Client: The target is a lysozyme inhibitor LprI family protein from Pseudoxanthomonas: MEELSARSRIPTSELRQLLDDCERTQRSMNICAFRNFVAWDLELDAALKAKRESASLQCRADLDRAHAAWEAERDRACYEETEVDAGGSMRPMLISGCKTDLTRARLVFVGKMDACP

The starting antibody Fv is: VH: EVQLQESGPSLVKPSQTLSLTCSVTGDSVTSNRWSWIRKFPGNKLEYMGYINHNGDTGYHPSLKSRISITRDTSKNQYYLQLNSVTTEDTATYYCASLRKGVWGAGTTVTVSS VL: DIVLTQSPATLSVTPGDSVSLSCRASQSITLLLHWYQQKSHESPRLLIKYIALLESGIPSRFSGSGSGTDFTLSINSVETEDFGMYFCQQRGRAPPTFGGGTKLEIK

This is the structural model for those sequences.
């Protein structure tokens, strides 16, 4: 809840109301989709932390640079993917769904990644 | 689940207009980007164009002078028209949503005298 | 247009073999590279989206990998229902483009 509030900039009391029924309004659908993205993003962060802990200083720098580059591209790709939905109230939900899928795909890649020495 | 079904003639004469229908179930024709894609003999796939949720269209440059994609929201259908066909337009035609990864089974159209 | 080149064109295997199918792009593809299976007279079936994410209902023997211009679909221990055509598809750069396909057939 606190992480979701920090990332969304929505107070926790309002989040509880929005998350009570993810199908009630478009705003509820958007925040429920965003919550799902945040959950997967935290899973990716944990997987990267585990790989980083077993890595040399050079490998850690390489991992950090690769992750930042991938994050930037994920966000750009999802913005472009939903461009046809621009101006619509469902666009945030679709962006969150796109980011969830790409984050889940990246988690597969990280899980198969060899540990650097 | 979203399902797509193509329908139309299997034989069209050269210089005529090819007209195909895609029937959409499980989603609204106004809630997605809907596409036409064709597969030539020899298995080459070509993206032909799309119609968006708001009715805007986009076409492959090689087809732009003779292609039209339209829809009927009351029937939940969208359509392909390809003018002035030649034997080179013989292909299996698919309707699809690439965002959802859902395609119809395809309909084979032969252009022949 | 981004050209996707698949190899081999045909791959003959015995059930139980493990295989890899290649898709190479003429320009770098960031994330929107997908894999489909198509059997005769059927709709294409989405297997893997975004390079590596299995679509719901797809067996775990399928996996995807790659980056830049080189992408791979892997099938661990081919089953009899896996025979058919496989093609890659990109939609990160307009227009969407497709590979020429790899036919997976019984040896």
């Amino acid at each position: 809840m606190e992480e979701l509030s920090a990332r969304s900039r929505i107070p926790t009391s309002e989040l509880r109301q929005l998350l009570d029924d993810c199908e009630r309004t478009q705003r509820s659908m958007n925040i429920c989709a965003f919550r799902n993205f945040v959950a997967w993003d935290l899973e990716l962060d944990a997987a990267l932390k585990a790989k980083r802990e077993s890595a040399s200083l050079q490998c850690r720098a390489d991992l950090d640079r690769a992750h930042a580059a991938w994050e930037a591209e994920r966000d750009r790709a999802c913005y472009e993917e939903t461009e046809v939905d621009a101006g619509g109230s469902m666009r945030p939900m679709l962006i969150s769904g796109c980011k969830t899928d790409l984050t889940r795909a990246r988690l597969v890649f990280v899980g198969k990644m060899d540990a650097c020495p | 689940e979203v399902q797509l079904q193509e329908s139309g003639p299997s034989l069209v004469k050269p210089s005529q207009t090819l007209s195909l229908t895609c029937s959409v179930t499980g989603d609204s024709v106004t809630s997605n980007r809907w596409s036409w894609i064709r597969k030539f003999p020899g298995n080459k796939l070509e993206y032909m164009g799309y119609i968006n949720h708001n009715g805007d269209t986009g076409y492959h440059p090689s087809l732009k002078s003779r292609i039209s994609i339209t829809r009927d929201t009351s029937k939940n259908q969208y359509y392909l028209q390809l003018n002035s066909v030649t034997t080179e337009d013989t292909a299996t035609y698919y309707c699809a949503s690439l965002r959802k990864g859902v395609w119809g089974a395809g309909t084979t159209v032969t252009v022949s005298s | 247009d981004i050209v996707l080149t698949q190899s081999p064109a045909t791959l003959s295997v015995t059930p139980g073999d493990s295989v890899s199918l290649s898709c190479r792009a003429s320009q770098s593809i960031t994330l929107l590279l997908h894999w489909y299976q198509q059997k005769s007279h059927e709709s294409p079936r989405l297997l893997i989206k975004y390079i590596a994410l299995l679509e719901s209902g797809i067996p775990s023997r399928f996996s995807g990998s790659g980056s830049g211009t080189d992408f791979t679909l892997s099938i661990n221990s081919v089953e009899t229902e896996d025979f058919g055509m496989y093609f890659c598809q990109q939609r990160g750069r307009a227009p969407p483009t497709f590979g020429g396909g790899t036919k997976l057939e019984i040896k």

Consultant: All structures and outcomes here are computed predictions, plausible but untested by experiment.

Client: Numbering sequentially along each chain, with H: for heavy, L: for light and no prefix for the target, the first candidate has K to I at position L:49, R to W at L:91 and R to K at L:93. What happens?

Consultant: Originally, L:K49 forms a salt bridge with D101 and L:R91 with E81, while L:R93 has no steady partner. The candidate ranks far lower than the start. It cannot be placed reliably on the target, probably because hydrophobic side chains cannot replace those charge pairs.

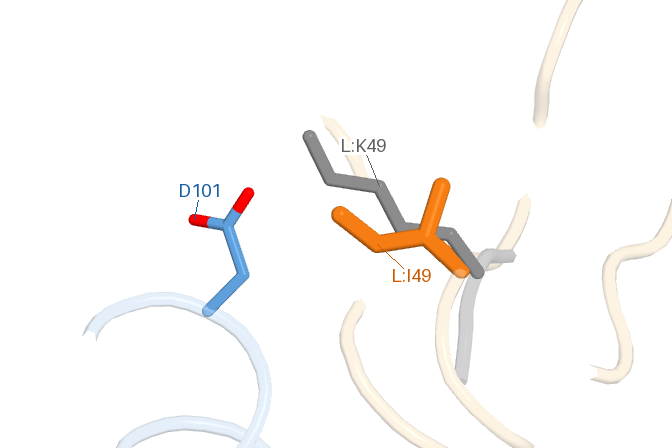
K to I at position L:49 near D101, with the old side chain gray, the new one orange and the target blue. These views use one predicted model apiece and draw its polar contacts as dashes; the description keeps to bonds found in a majority of the models.

Client: What about T to S at position L:30, Y to L at L:50 and L to F at L:53?

Consultant: L:T30 grazes E73, L:Y50 rests against D101 and L102, and L:L53 against D101, R104 and A105. These mutations are predicted to weaken binding greatly. No dependable pose emerges, though a smaller side chain at L:50 and a bulkier one at L:53 may fit this helix badly.

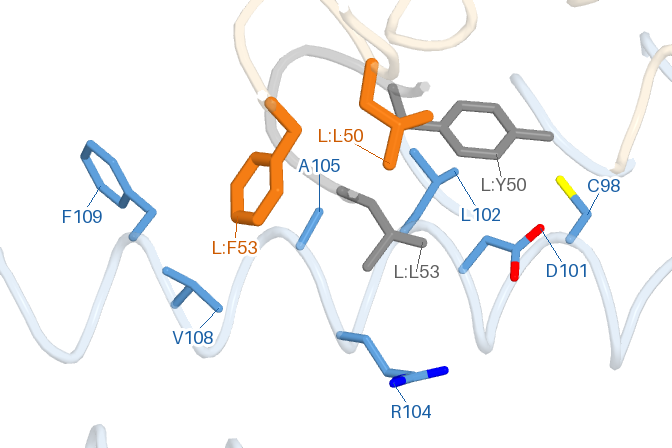
Y to L at position L:50 and L to F at L:53, near D101, L102, R104 and A105.

Client: And Y to I at position L:50 with L to V at L:53?

Consultant: The old residues cover that same patch, from D101 to A105. This pair ranks far worse than the start, and its placement is uncertain. Both replacements are smaller and branch near the backbone, so they may fall short of the helix.

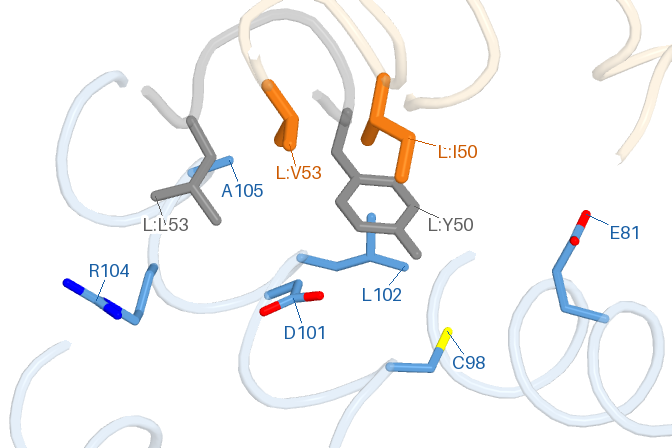
Y to I at position L:50 and L to V at L:53, near D101, L102, R104 and A105.

Client: How do N to S at position H:52, H to F at H:53 and T to I at L:30 fare?

Consultant: H:N52 brushes V84, H:H53 leans on it, and L:T30 just reaches E73. The candidate ranks lower, so the start stays. H:S52 still brushes V84, H:F53 lies against D85, M90 and L94, and L:I30 against E73. H:R33 gains V84 while L:A52 loses V108. Perhaps nonpolar groups cover the two acids without offering hydrogen bonds in return.

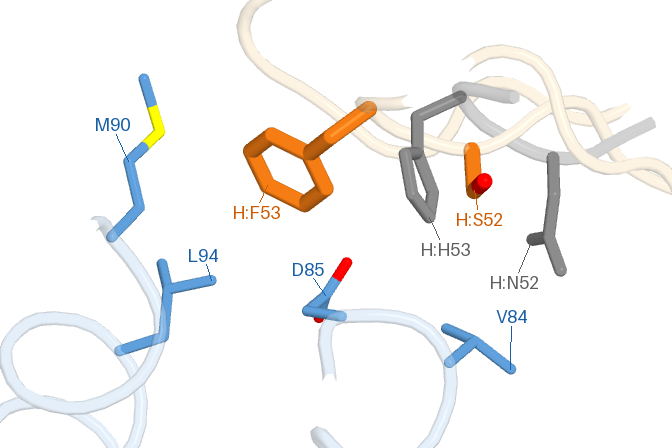
H to F at position H:53 and N to S at H:52, near V84, D85, M90 and L94.

Client: What comes of N to H at position H:52 with R to Y at L:91?

Consultant: H:N52 has only its light touch on V84, whereas L:R91 pairs with E81. This is a far poorer predicted binder, with no trustworthy pose. Losing the positive charge beside E81 is a plausible cause, although the histidine may contribute.

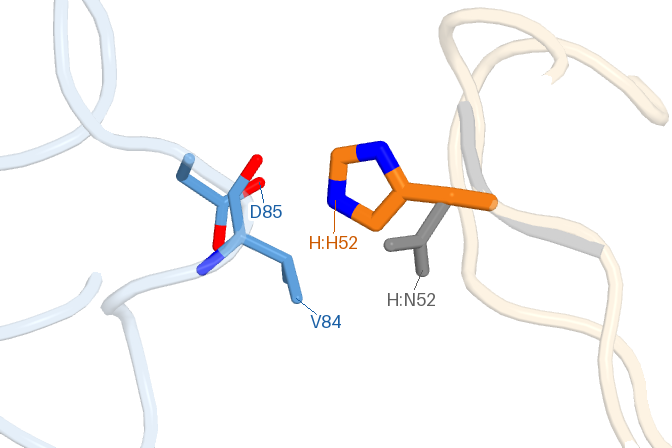
N to H at position H:52 near V84 and D85, with the candidate laid onto the earlier design's pose.

Client: Next is S to R at position H:31, H to Y at H:53 and T to S at L:30.

Consultant: H:S31 has no steady contact, H:H53 sits on V84, and L:T30 grazes E73. The candidate ranks higher and becomes the best design so far, carrying all three mutations forward.

H:Y53 lies against D85 and M90 and hydrogen-bonds to the D85 backbone. L:S30 hydrogen-bonds to E73, and H:R31 skims M29 and M90. Nearby, H:R33 gains a salt bridge with D85, and H:N52 hydrogen-bonds to D85 and the V84 backbone, though L:A52 leaves V108. Unlike the earlier phenylalanine and isoleucine, tyrosine and serine offer hydroxyls to this acidic surface. That may explain the gain, but no mutation can be credited alone.

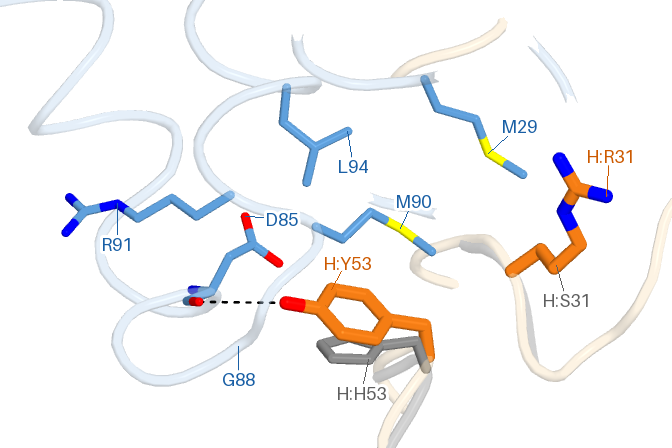
H to Y at position H:53 and S to R at H:31, near M29, D85 and M90, with the old binder laid onto the new pose.

Client: From there, what about R to H at position H:33, Y to R at L:50 and R to F at L:93?

Consultant: In this design H:R33 pairs with D85 and L:R93 with E80, while L:Y50 hydrogen-bonds to E81 and rests on D101 and L102. The mutations are predicted to diminish binding sharply, leaving the pose unresolved. Giving up salt bridges and the tyrosine ring together probably costs more than a new arginine can repay.

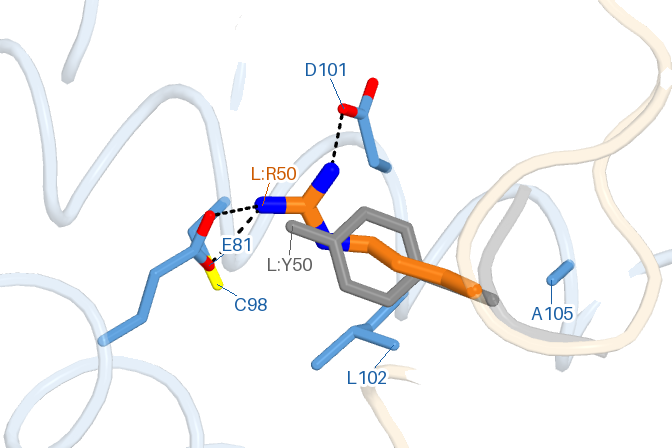
Y to R at position L:50, near E81, D101 and L102.

Client: Suppose the mutations are R to S at position H:31 and S to T at L:30?

Consultant: H:R31 skims M29 and M90, and L:S30 hydrogen-bonds to E73. Restoring the starting residues ranks worse than the best design so far. H:S31 has no stable contact, and L:T30 only brushes E73 and A77. E81 gains contacts with H:R99 and L:L32 but loses its hydrogen bond to L:Y50. Since H:Y53 remains, at least one of H:R31 and L:S30 appears to help.

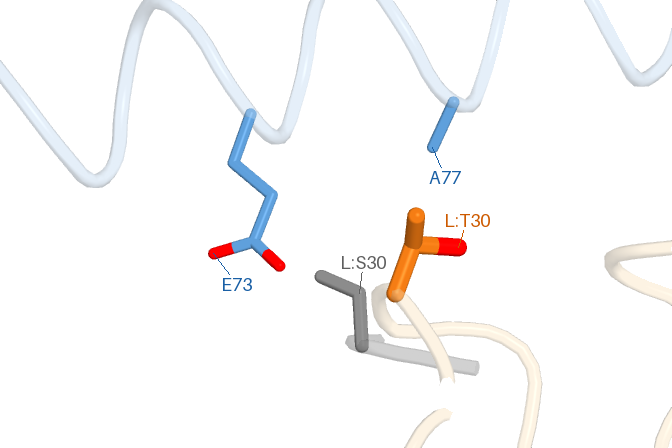
S to T at position L:30, near E73 and A77.

Client: How about L to E at position L:32, K to L at L:49 and Y to R at L:50?

Consultant: L:L32 rests on A77, L:K49 pairs with D101, and L:Y50 touches E81, D101 and L102. The result ranks far lower, with no reliable placement. Likely liabilities include an added acid facing an acidic surface and the loss of both the lysine and the ring.

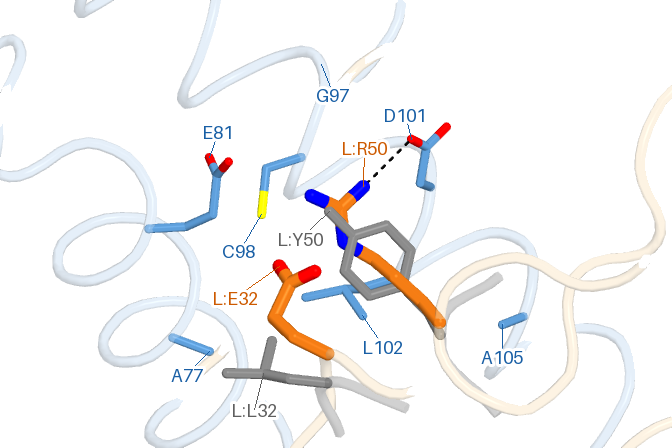
Y to R at position L:50 and L to E at L:32, near A77, E81, D101 and L102.

Client: And Y to P at position H:50, L to R at L:31 and K to N at L:49?

Consultant: H:Y50 lies against V84, L:L31 nestles among W70, E73 and L102, and L:K49 bridges to D101. Binding is predicted to weaken greatly. Without a credible pose the cause is uncertain, but proline may distort the strand, arginine may suit the partly hydrophobic patch poorly, and asparagine lacks lysine's charge.

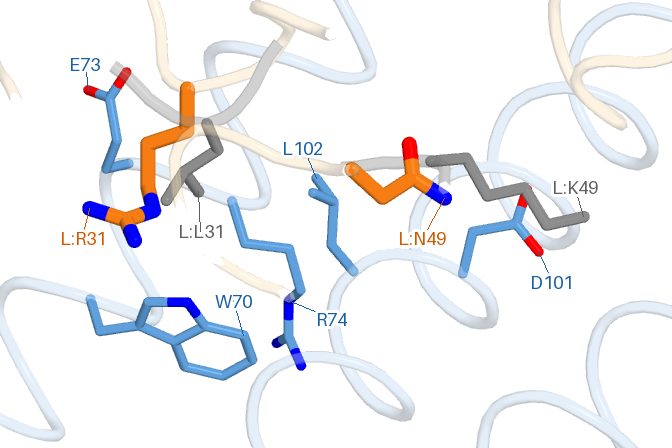
L to R at position L:31 and K to N at L:49, near W70, E73, D101 and L102.

Client: What does R to K at position H:31 do alongside S to T at L:30?

Consultant: H:R31 lightly touches M29 and M90, and L:S30 bonds to E73. This candidate is a poorer predicted binder. H:K31 grazes M90, while L:T30 contacts E73 without the hydrogen bond. L:Y50 again loses its bond to E81, and L:R93 its bridge to E80. Keeping a positive charge at H:31 is therefore not enough. Threonine's extra methyl may misdirect its hydroxyl, although that mutation is not isolated.

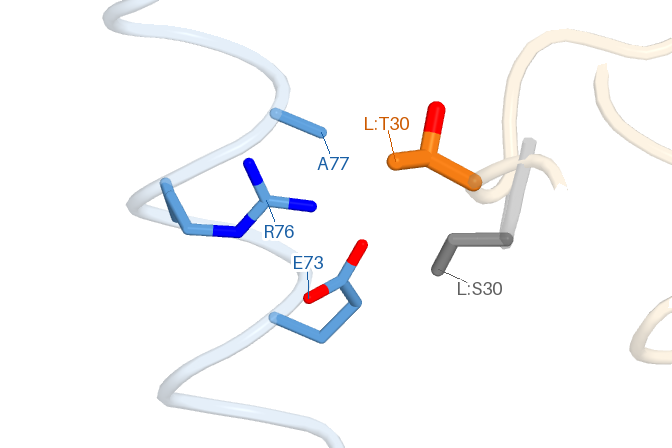
S to T at position L:30, near E73, R76 and A77.

Client: Consider L to T at position L:31, R to K at L:91 and R to I at L:93.

Consultant: L:L31 contacts W70, E73 and L102, while L:R91 and L:R93 pair with E81 and E80 respectively. The combination ranks far worse. L:K91 keeps the E81 bridge, but L:T31 scarcely reaches L102 and L:I93 finds no steady partner. Packing on A77, L94 and D101 also thins. The losses at L:31 and L:93 look more responsible than the lysine.

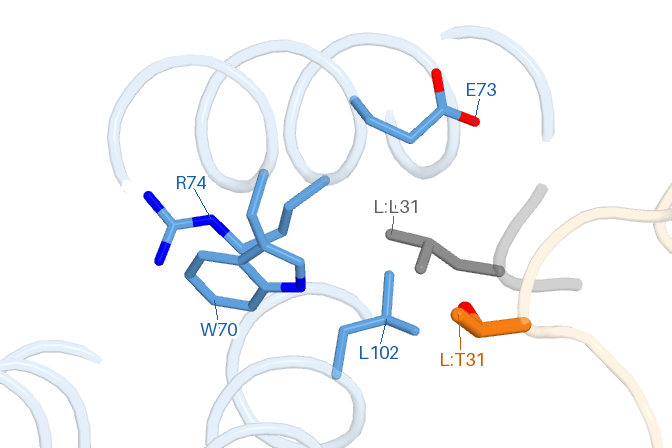
L to T at position L:31, near W70, E73 and L102.

Client: What about D to G at position H:56 and P to L at L:95?

Consultant: Neither old residue touches the target steadily. The pair is predicted to boost binding, and both mutations join the best design so far. The new residues make no steady contact either, so contacts do not explain the gain. Removing a negative charge might ease repulsion from the acidic target, or either mutation might let a loop settle differently.

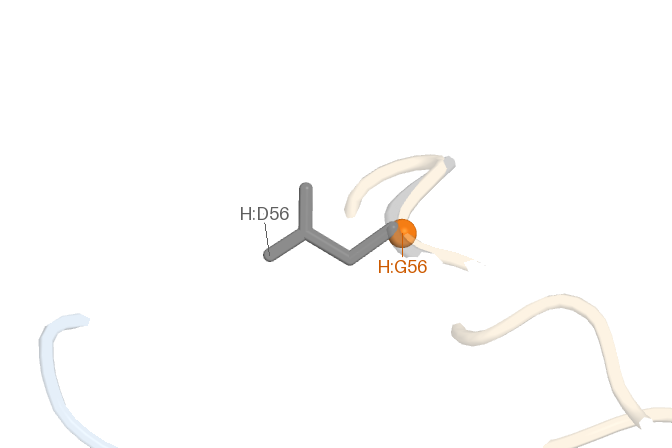
D to G at position H:56, with no target residue close enough to be drawn.

Client: On that design, how do L to I at position L:32 and L to E at L:53 fare?

Consultant: L:L32 sits on A77, and L:L53 on D101, R104 and A105. The candidate ranks lower. L:I32 shifts to E81, which also gains bonds with H:R33, and L:E53 forms a salt bridge with R104 while still touching A105. However, L:K49 loses its bridge to D101 and L:S30 its hydrogen bond to E73. The glutamate may repel D101 or distract the lysine, showing how a new salt bridge can come at a net cost.

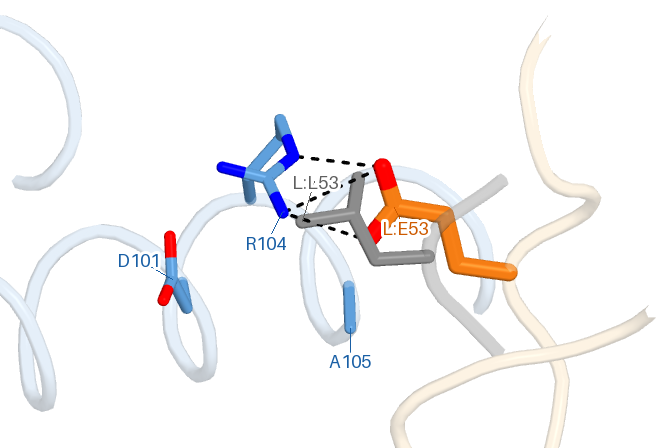
L to E at position L:53, near D101, R104 and A105.

Client: And R to K at position H:99 with L to K at L:53?

Consultant: H:R99 pairs with D85 and lies against L94, while L:L53 covers D101, R104 and A105. These mutations give a far poorer predicted binder. H:K99 merely grazes L94, and L:K53 retains only A105. L:Y50 gains a hydrogen bond to D101, but the L:K49 bridge and the L:S30 hydrogen bond disappear. Lysine may lack arginine's reach at H:99 and be repelled by R104 at L:53.

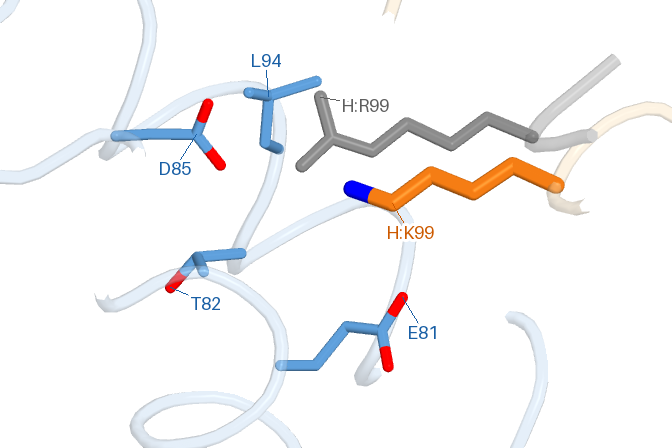
R to K at position H:99, near E81, D85 and L94.

Client: Which design is best overall?

Consultant: It combines S to R at position H:31, H to Y at H:53, D to G at H:56, T to S at L:30 and P to L at L:95. It ranks far higher than the start and has a confidently predicted interface.

Its sequence is: VH: EVQLQESGPSLVKPSQTLSLTCSVTGDSVTRNRWSWIRKFPGNKLEYMGYINYNGGTGYHPSLKSRISITRDTSKNQYYLQLNSVTTEDTATYYCASLRKGVWGAGTTVTVSS VL: DIVLTQSPATLSVTPGDSVSLSCRASQSISLLLHWYQQKSHESPRLLIKYIALLESGIPSRFSGSGSGTDFTLSINSVETEDFGMYFCQQRGRALPTFGGGTKLEIK

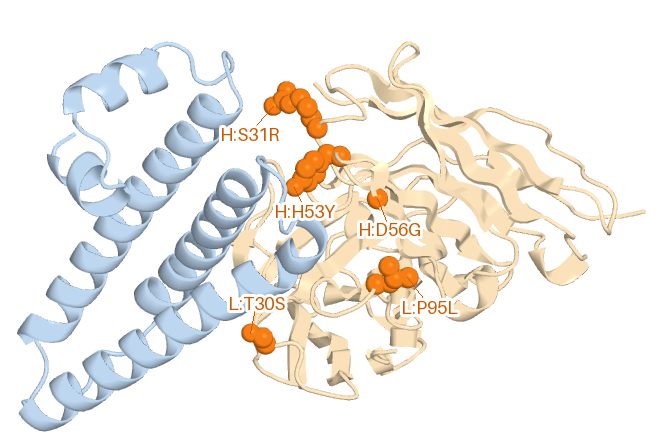
The final complex, with the target pale blue, the binder pale orange and side chains that differ from the start as orange spheres.

Client: What does this target want from a binder?

Consultant: The predictions favor positive charges and hydrogen-bond donors facing its acidic helices. That means arginines at H:33 and H:99 for D85, supported by H:N52 and H:Y53, plus L:R91 for E81, L:K49 for D101 and a small hydroxyl, L:S30, for E73.

They also favor close packing: tyrosine at L:50 against E81, C98, D101 and L102, with leucines at L:31 on E73 and L102, at L:32 on A77, and at L:53 on D101, R104 and A105.

They argue against removing those salt bridges, replacing L:Y50 or L:L31, or putting either charge at L:53. Even serine to threonine at L:30 and arginine to lysine at H:99 deserve caution. Because the mutations always come in groups, each preference remains an inference.